The target, a darcynin family protein from Streptomyces: MKYGIFIGYTFTPAWLAKSWEERERFQQEHLAPIFEKYADRLSVQQYDAEAFSASPTDFAFIETEDLRAYYFFIEELRDTALFAEGLARIDVIHVGLADGYRHFAKEVLDADDSR

The starting design, a 94-residue minibinder: SAVREFLESEEGRHLLQDIKFAFDLATLVAAEDGADLSALLKDAFRRRQDTIVRRFERAQGGNATEEELAALRRRVREAARSIMTPEQREAFES

The two are predicted to dock like this:
């Protein structure tokens, strides 16, 4: 069973005031290890939205068959200064099930047919 | 009050919304894995409440009183209960 997770998030003025070098160092030292830890269980794509909207400034799409891995991943991210100190904030999270209608129709229709 | 003003601010509203995201995720994880929903909800709440307290303290320049911190914790718990589904509330309070 495969989940799709949409996360809209916004970098705050505190983050935007950092130099490019400071942002790169932060990403390499504090964020990259978390992404690498879960890379075998989560597919993560990130998109810059700043040219199109003031909020969110970014969004990510995550695909996984392991929702518990996503749970630990997002909890670890929330513990970094990025979220714990408000350098970014999460605006919206949507969770969906891949082919949910087709899966639902199979479960319901097959149960009826077994009568 | 300083607590009310903080929780009604843009920052406070986003922090409270994150509690809802965490509760909904905990519910999905419990349903998928058979994990203990009560434990997941309590842990998710505690971690977010701690973050909210730290952010309030920062907003007050380190001058938050114990009375204000107690009031903040009570209001955060009340807000969390108000956004819970009946299932989540039953598990959270068990």
């Amino acid at each position: 069973m495969k989940y799709g997770i949409f996360i809209g998030y916004t970098f705050t003025p505190a983050w935007l005031a950092k130099s490019w070098e400071e942002r790169e160092r932060f990403q390499q030292e504090h964020l990259a290890p978390i992404f690498e830890k879960y890379a075998d269980r989560l597919s993560v794509q990130q998109y810059d939205a700043e040219a199109f909207s003031a909020s969110p400034t970014d969004f990510a799409f995550i695909e996984t068959e392991d929702l518990r891995a996503y749970y630990f991943f997002i909890e670890e991210l929330r513990d970094t200064a990025l979220f714990a100190e408000g350098l970014a904030r999460i605006d919206v999270i949507h969770v969906g099930l891949a082919d949910g209608y087709r899966h639902f129709a199979k479960e319901v229709l097959d149960a009826d047919d077994s009568r | 009050s300083a607590v009310r003003e903080f929780l009604e601010s843009e920052e406070g509203r986003h922090l409270l919304q994150d509690i809802k995201f965490a509760f909904d995720l905990a519910t999905l994880v419990a349903a998928e894995d058979g994990a203990d929903l009560s434990a997941l909800l309590k842990d998710a709440f505690r971690r977010r409440q701690d973050t909210i307290v730290r952010r309030f303290e920062r907003a007050q320049g380190g001058n938050a009183t114990e009375e204000e911190l107690a009031a903040l914790r009570r209001r955060v718990r009340e807000a969390a209960r108000s956004i819970m589904t009946p299932e989540q509330r039953e598990a959270f309070e068990s």

The site had two parts. A helical stretch of the target offered hydrophobic Leu67, Tyr70 and Tyr71 alongside charged Arg68, Glu75, Arg78 and Asp79, and next to it lay a strand that included Arg89 through Val95. The binder met this surface with its second and third helices.

All structures and binding outcomes here came from computation, and none was measured. Each trial mutated the template, meaning the best design up to that point.

## Trial 1: Ala22Ser

Ala22, in the binder's second helix, had no consistent contact with the target. Changing it to serine was predicted to be beneficial, and the mutant became the template. Ser22 lightly touched the target's Glu75 and Arg78, and a small hydroxyl-bearing side chain probably suited these charged neighbors better than a methyl group.

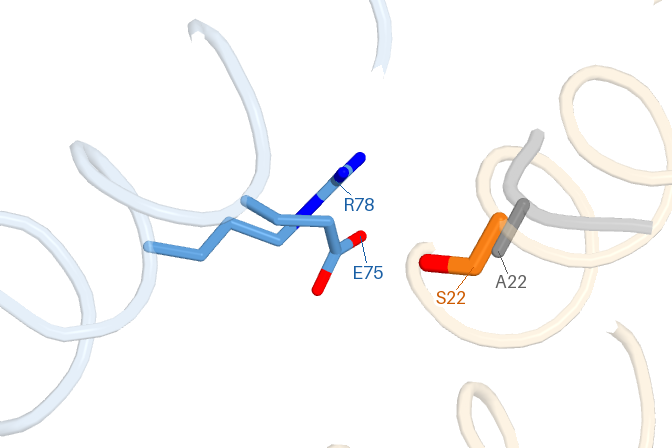
Ala22Ser, with the old side chain in gray, the new one in orange, and target residues Glu75 and Arg78 in blue. Here and below, any dashes link polar atoms that lie close in one sampled model; the text follows the consensus of the predictions, so the two can differ.

## Trial 2: Phe21Ile/Ser22Arg

The binder's Phe21 lay against the target strand from Ile90 to Ile93, while Ser22 brushed the target's Glu75 and Arg78. With isoleucine and arginine in their places, the design was a much poorer predicted binder and was dropped. It could not be placed reliably on the target. Losing the ring or crowding a positive charge beside the target's Arg78 could each have contributed.

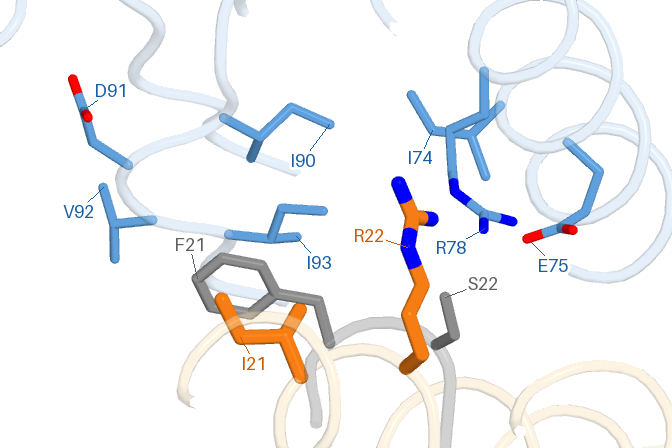
Phe21Ile/Ser22Arg, with target residues Ile74, Glu75, Arg78 and Ile90 to Ile93.

## Trial 3: Phe21Ile/Ala26Ser/Thr51Ser

Isoleucine again replaced the strand-facing Phe21, and serines replaced Ala26 and Thr51, which grazed the target's Tyr71 and Ala84, respectively. The combination was predicted to be strongly deleterious, and the template stood. Again, no dependable binding arrangement emerged. Phe21Ile, common to both trials, was the natural suspect, although it was never tested alone.

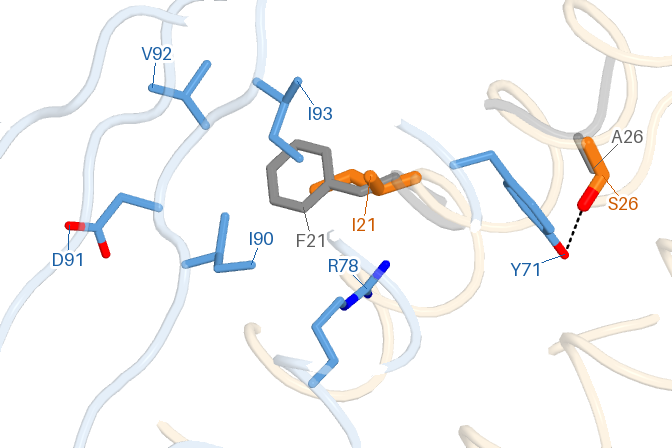
Phe21Ile and Ala26Ser, with target residues Tyr71, Arg78 and Ile90 to Ile93.

## Trial 4: Phe21Trp/Ala39Pro/Glu93Asp

This trial enlarged the ring lying on the target strand and changed the binder's Ala39 and Glu93, neither of which had a lasting target contact. The result was a better predicted binder, and all three mutations were carried forward.

Trp21 covered the same target residues, Ile90 to Ile93, while the other two positions stayed off the interface. A broader aromatic surface was the likeliest source of the gain, though the three effects could not be separated.

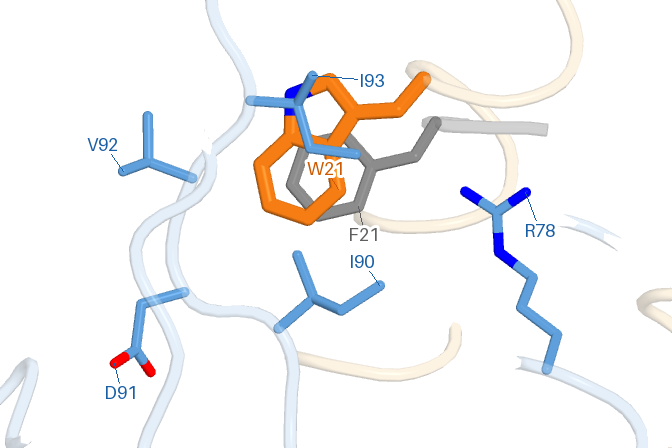
Phe21Trp, with target residues Arg78 and Ile90 to Ile93.

## Trial 5: Leu28Asn/Arg48Phe

The binder's Leu28 lightly touched the target's Leu67 and Val95. Its Arg48, in the third helix, formed a salt bridge with the target's Glu75, close to the like-charged Arg78. Mutating both was predicted to be strongly deleterious, so neither change was kept.

Asn28 only grazed Leu67, and Phe48 held no contact. A salt bridge from binder Glu10 to target Arg89 also disappeared, although some contacts formed elsewhere. Removing a charged partner of Glu75 plausibly accounted for part of the cost.

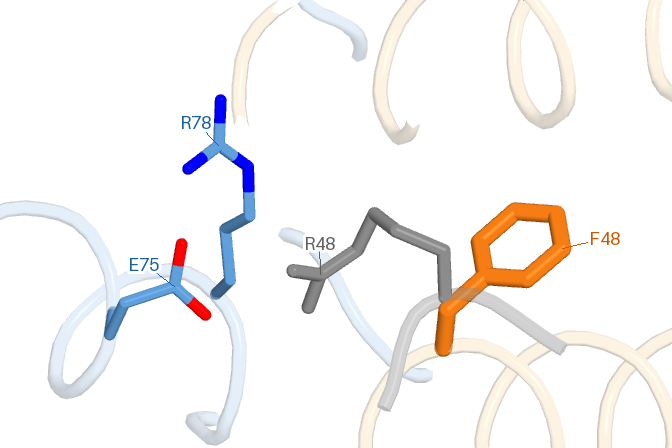
Arg48Phe, with target residues Glu75 and Arg78.

## Trial 6: Glu5Ala

Glu5, in the binder's first helix, did not engage the target. Alanine there was predicted to be neutral, and the template kept its glutamate. Ala5 made no regular contact either, suggesting that this position mattered little to the interface.

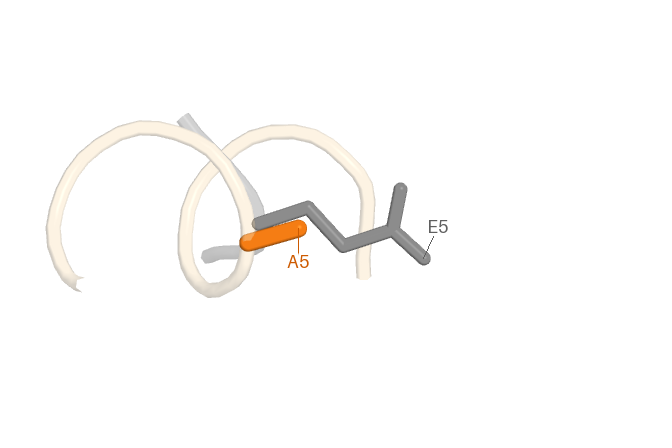
Glu5Ala, with no target residue near enough to be drawn.

## Trial 7: Trp21Asn

Asparagine replaced the tryptophan that covered the target's Ile90 to Ile93. This single mutation gave a much poorer predicted binder, and Trp21 stayed. Asn21 only skimmed the target's Arg78 and Ile93. New hydrogen bonds from binder Ser22 to target Glu75 and Arg78 did not make up the difference, probably because a small polar side chain left the strand largely uncovered.

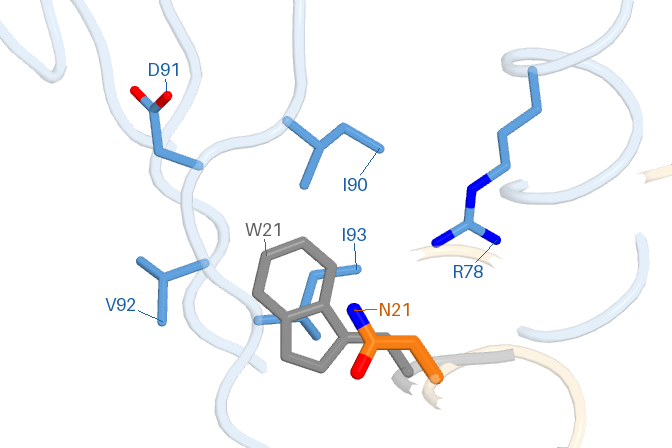
Trp21Asn, with target residues Arg78 and Ile90 to Ile93.

## Trial 8: Val29Gln

The binder's Val29 nestled against the target's Leu67 and Tyr71. Glutamine in its place was predicted to be strongly deleterious and was discarded. The modelled complex was too uncertain to yield new contacts, but a longer, polar side chain seemed a poor match for this hydrophobic patch.

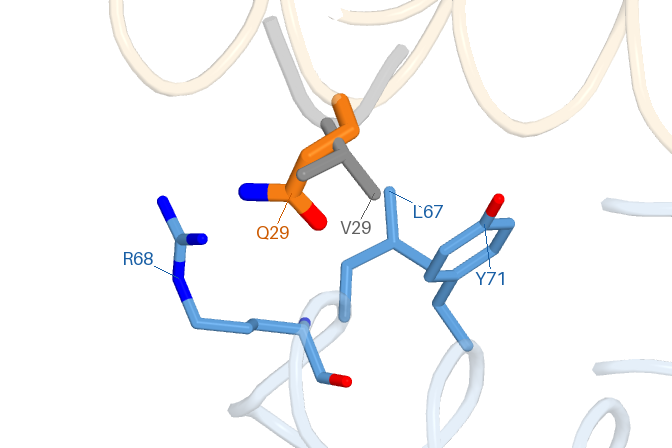
Val29Gln, with target residues Leu67, Arg68 and Tyr71.

## Trial 9: Leu28Ala/Arg48Leu

These mutations shortened Leu28, at the edge of the target's Leu67 and Val95, and removed the charge that linked Arg48 to the target's Glu75. The design was a far poorer predicted binder than the template, which was retained.

Ala28 just reached Leu67, and Leu48 brushed the target's Arg78. As in trial 5, a hydrophobic residue at 48 gave up the salt bridge. That was a likely cause, but both trials also removed Leu28.

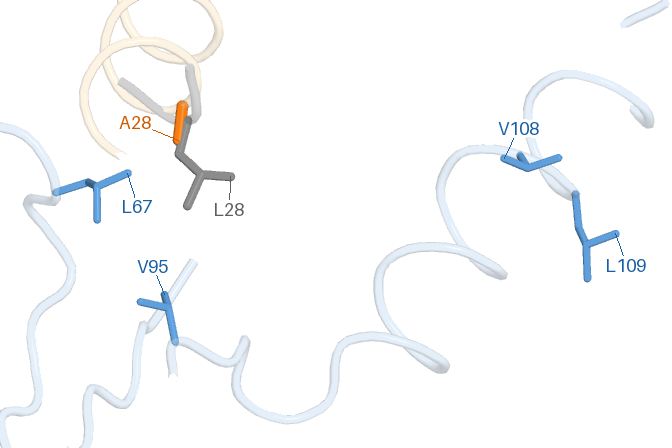
Leu28Ala, with target residues Leu67, Val95, Val108 and Leu109.

## Trial 10: Trp21Arg

Here the tryptophan on the target strand became arginine, which is long and positively charged. The mutation was predicted to be strongly deleterious and was not kept.

Arg21 hydrogen-bonded to the backbone of the target's Ile90 and Asp91 and lay against Ile90 and Ile93. Binder Ser22 again gained hydrogen bonds, while binder Glu10 lost its salt bridge. Reach and polar contacts apparently could not substitute for a broad aromatic face.

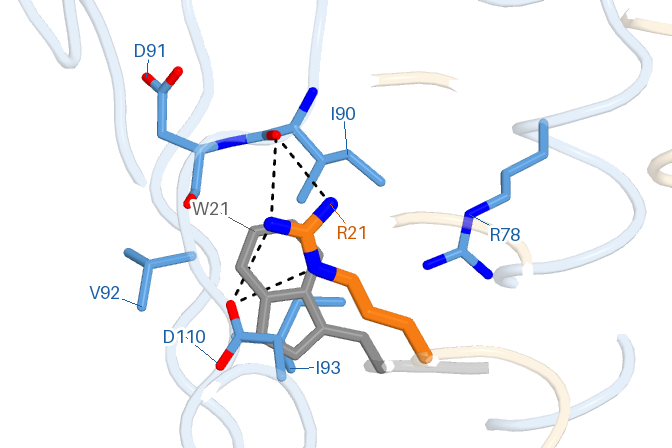
Trp21Arg, with target residues Arg78, Ile90 to Ile93 and Asp110.

## Trial 11: Leu72Ala/Arg75Glu

Leu72 and Arg75 sat in the binder's fourth helix, with no persistent target contact. Changing them to alanine and glutamate was predicted to be strongly beneficial, and this design became the template.

Neither new residue engaged the target, but the interface shifted. Binder Ser22 hydrogen-bonded to the target's Glu75 and Arg78, and binder Leu28 settled onto Leu67. The binder's Arg48 no longer held its charge close to that of Arg78, while its Glu10 and Val29 lost their contacts with Arg89 and Tyr71, respectively.

The mutations may have altered how the binder's helices sat together, or acted through its overall charge. The contacts alone did not explain so large a gain, since the same Ser22 bonds had appeared in poorer designs.

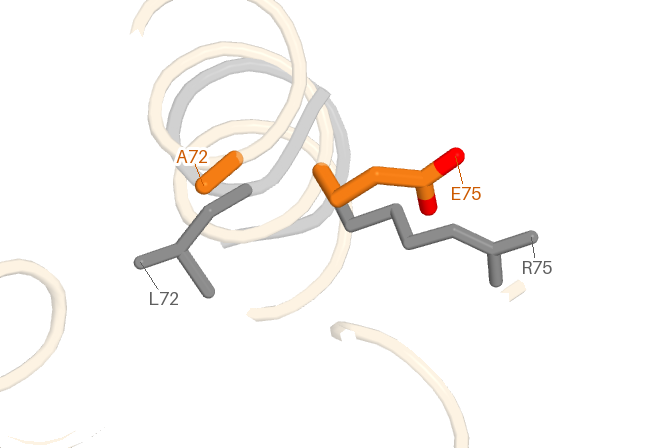
Leu72Ala/Arg75Glu, with the old binder laid onto the new pose and no target residue near enough to be drawn.

## Trial 12: Arg47Glu

The binder's Arg47 rested on the target's Glu75 and formed a salt bridge with its Asp79. Reversing the charge was predicted to be deleterious, so arginine remained. Glu47 put a negative charge beside Asp79, presumably turning attraction into repulsion. Hydrogen bonds from the binder's Leu40, Asp43 and Ala44 to the target's Tyr71 were lost too.

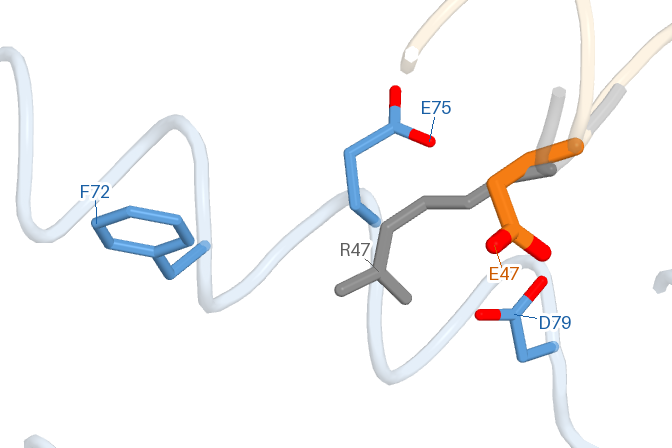
Arg47Glu, with target residues Phe72, Glu75 and Asp79.

## Trial 13: Arg55Ser/Arg58Thr

Farther along the binder's third helix, Arg55 and Arg58 both leaned on the target's Glu85 and hydrogen-bonded to its backbone at Phe83 and Glu85, respectively. Shortening both produced a much poorer predicted binder, which was set aside.

Ser55 touched the target's Ala84 and bonded to its backbone, but Thr58 scarcely reached Glu85. The short side chains probably could not hold this end of the site as the arginines had.

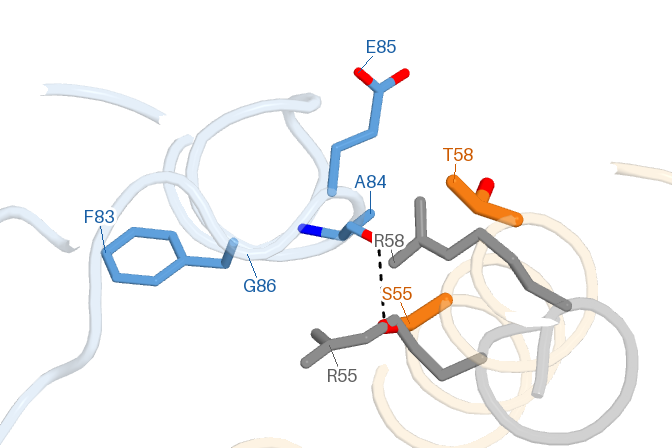
Arg55Ser/Arg58Thr, with target residues Phe83 to Gly86.

## Trial 14: Leu28Met

Methionine replaced Leu28, which now sat against the target's Leu67. The exchange was predicted to be neutral, leaving the template unchanged. Met28 made light contact with the target's Leu67 and Val95, suggesting that another hydrophobic residue of similar size could serve here.

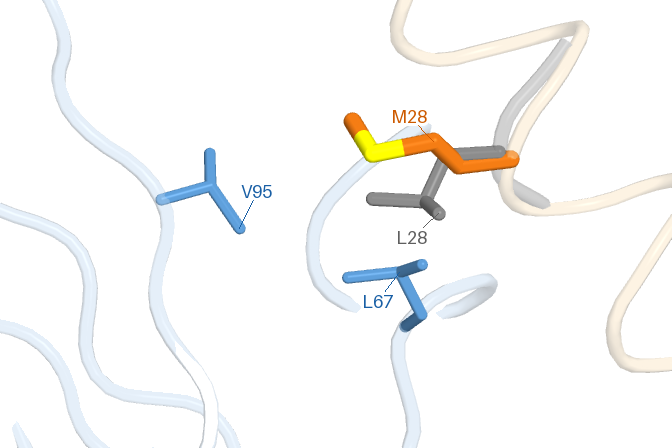
Leu28Met, with target residues Leu67 and Val95.

## Trial 15: Val29Leu/Thr51Phe/Arg55Glu

In the template, Val29 contacted the target's Leu67 and Arg68, Thr51 its Ala84, and Arg55 its Phe83 backbone and Glu85. Together, the three mutations were predicted to be strongly deleterious, and none was adopted.

Leu29 kept its contacts and added the target's Tyr71, and Phe51 stayed on Ala84. Glu55, however, merely grazed Ala84, and binder Ser22 and Leu40 lost their hydrogen bonds to the target. Losing Arg55 may have mattered, as may the extra bulk at the other two positions.

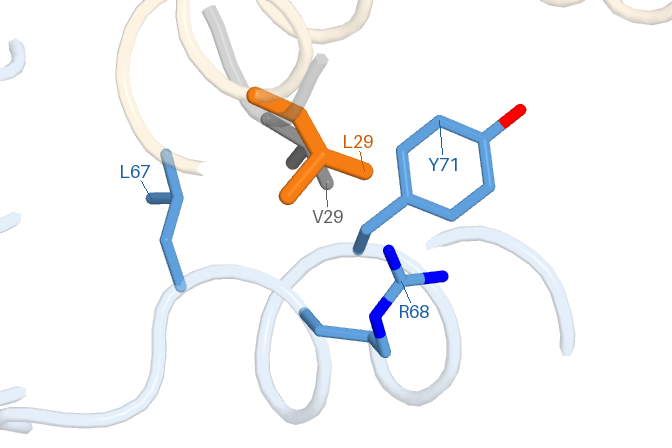
Val29Leu, with target residues Leu67, Arg68 and Tyr71.

## Trial 16: Leu25Phe/Glu32Ile/Arg55Gly

The binder's Leu25 lay on the target's Tyr70 and Tyr71, Glu32 hydrogen-bonded to the target's Tyr3, and Arg55 held Phe83 and Glu85. The triple mutant was a far poorer predicted binder and was not carried forward.

No trustworthy placement on the target was found, so the cause remained open. Crowding at 25, a lost hydrogen bond at 32 and a helix-loosening glycine at 55 were all plausible.

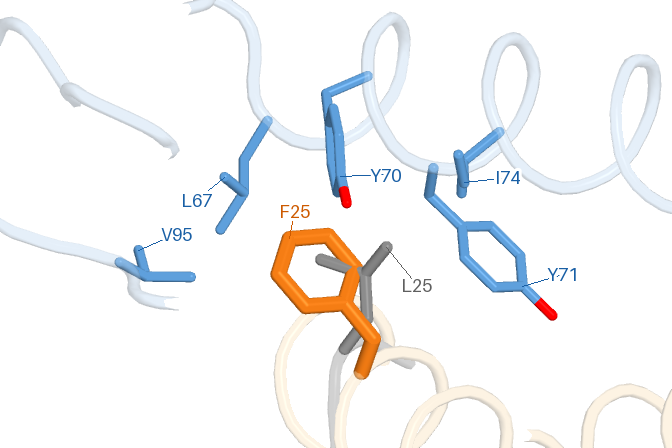
Leu25Phe, with target residues Leu67, Tyr70, Tyr71, Ile74 and Val95.

## The final design

The best design came from trial 11 and carried Phe21Trp/Ala22Ser/Ala39Pro/Leu72Ala/Arg75Glu/Glu93Asp. It was a far better predicted binder than the start, with a confidently modelled interface.

Its sequence: SAVREFLESEEGRHLLQDIKWSFDLATLVAAEDGADLSPLLKDAFRRRQDTIVRRFERAQGGNATEEELAAARREVREAARSIMTPEQREAFDS

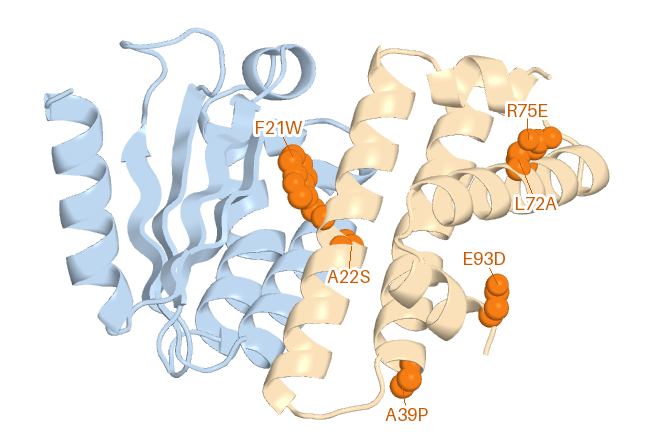
The whole final complex, with the target in pale blue, the binder in pale orange, and side chains that differ from the start as orange spheres.

## What this target wants

On the binder's second helix, the predictions favored a large aromatic residue at 21 to cover the target's Ile90 to Ile93, with tryptophan in the best design. Beside it, they favored a small polar serine at 22, facing the target's Glu75 and Arg78. Moderately sized hydrophobic residues at 25, 28 and 29 covered the target's Leu67, Tyr70 and Tyr71. Binder Asp18 and Asp33 flanked these with salt bridges to the target's Arg78 and Arg68, though neither was varied.

On the third helix, the predictions favored keeping arginines: at 47 and 48 for the target's Glu75 and Asp79, and at 55 and 58 to reach its backbone at Phe83 and Glu85. Only Arg47 was tested alone. Away from the interface, they also favored alanine and glutamate as a pair at binder positions 72 and 75.

The clearest things to avoid were asparagine or arginine at 21, glutamine at 29 and a negative charge at 47. Every combination that removed Arg48 or Arg55 was also a much poorer predicted binder.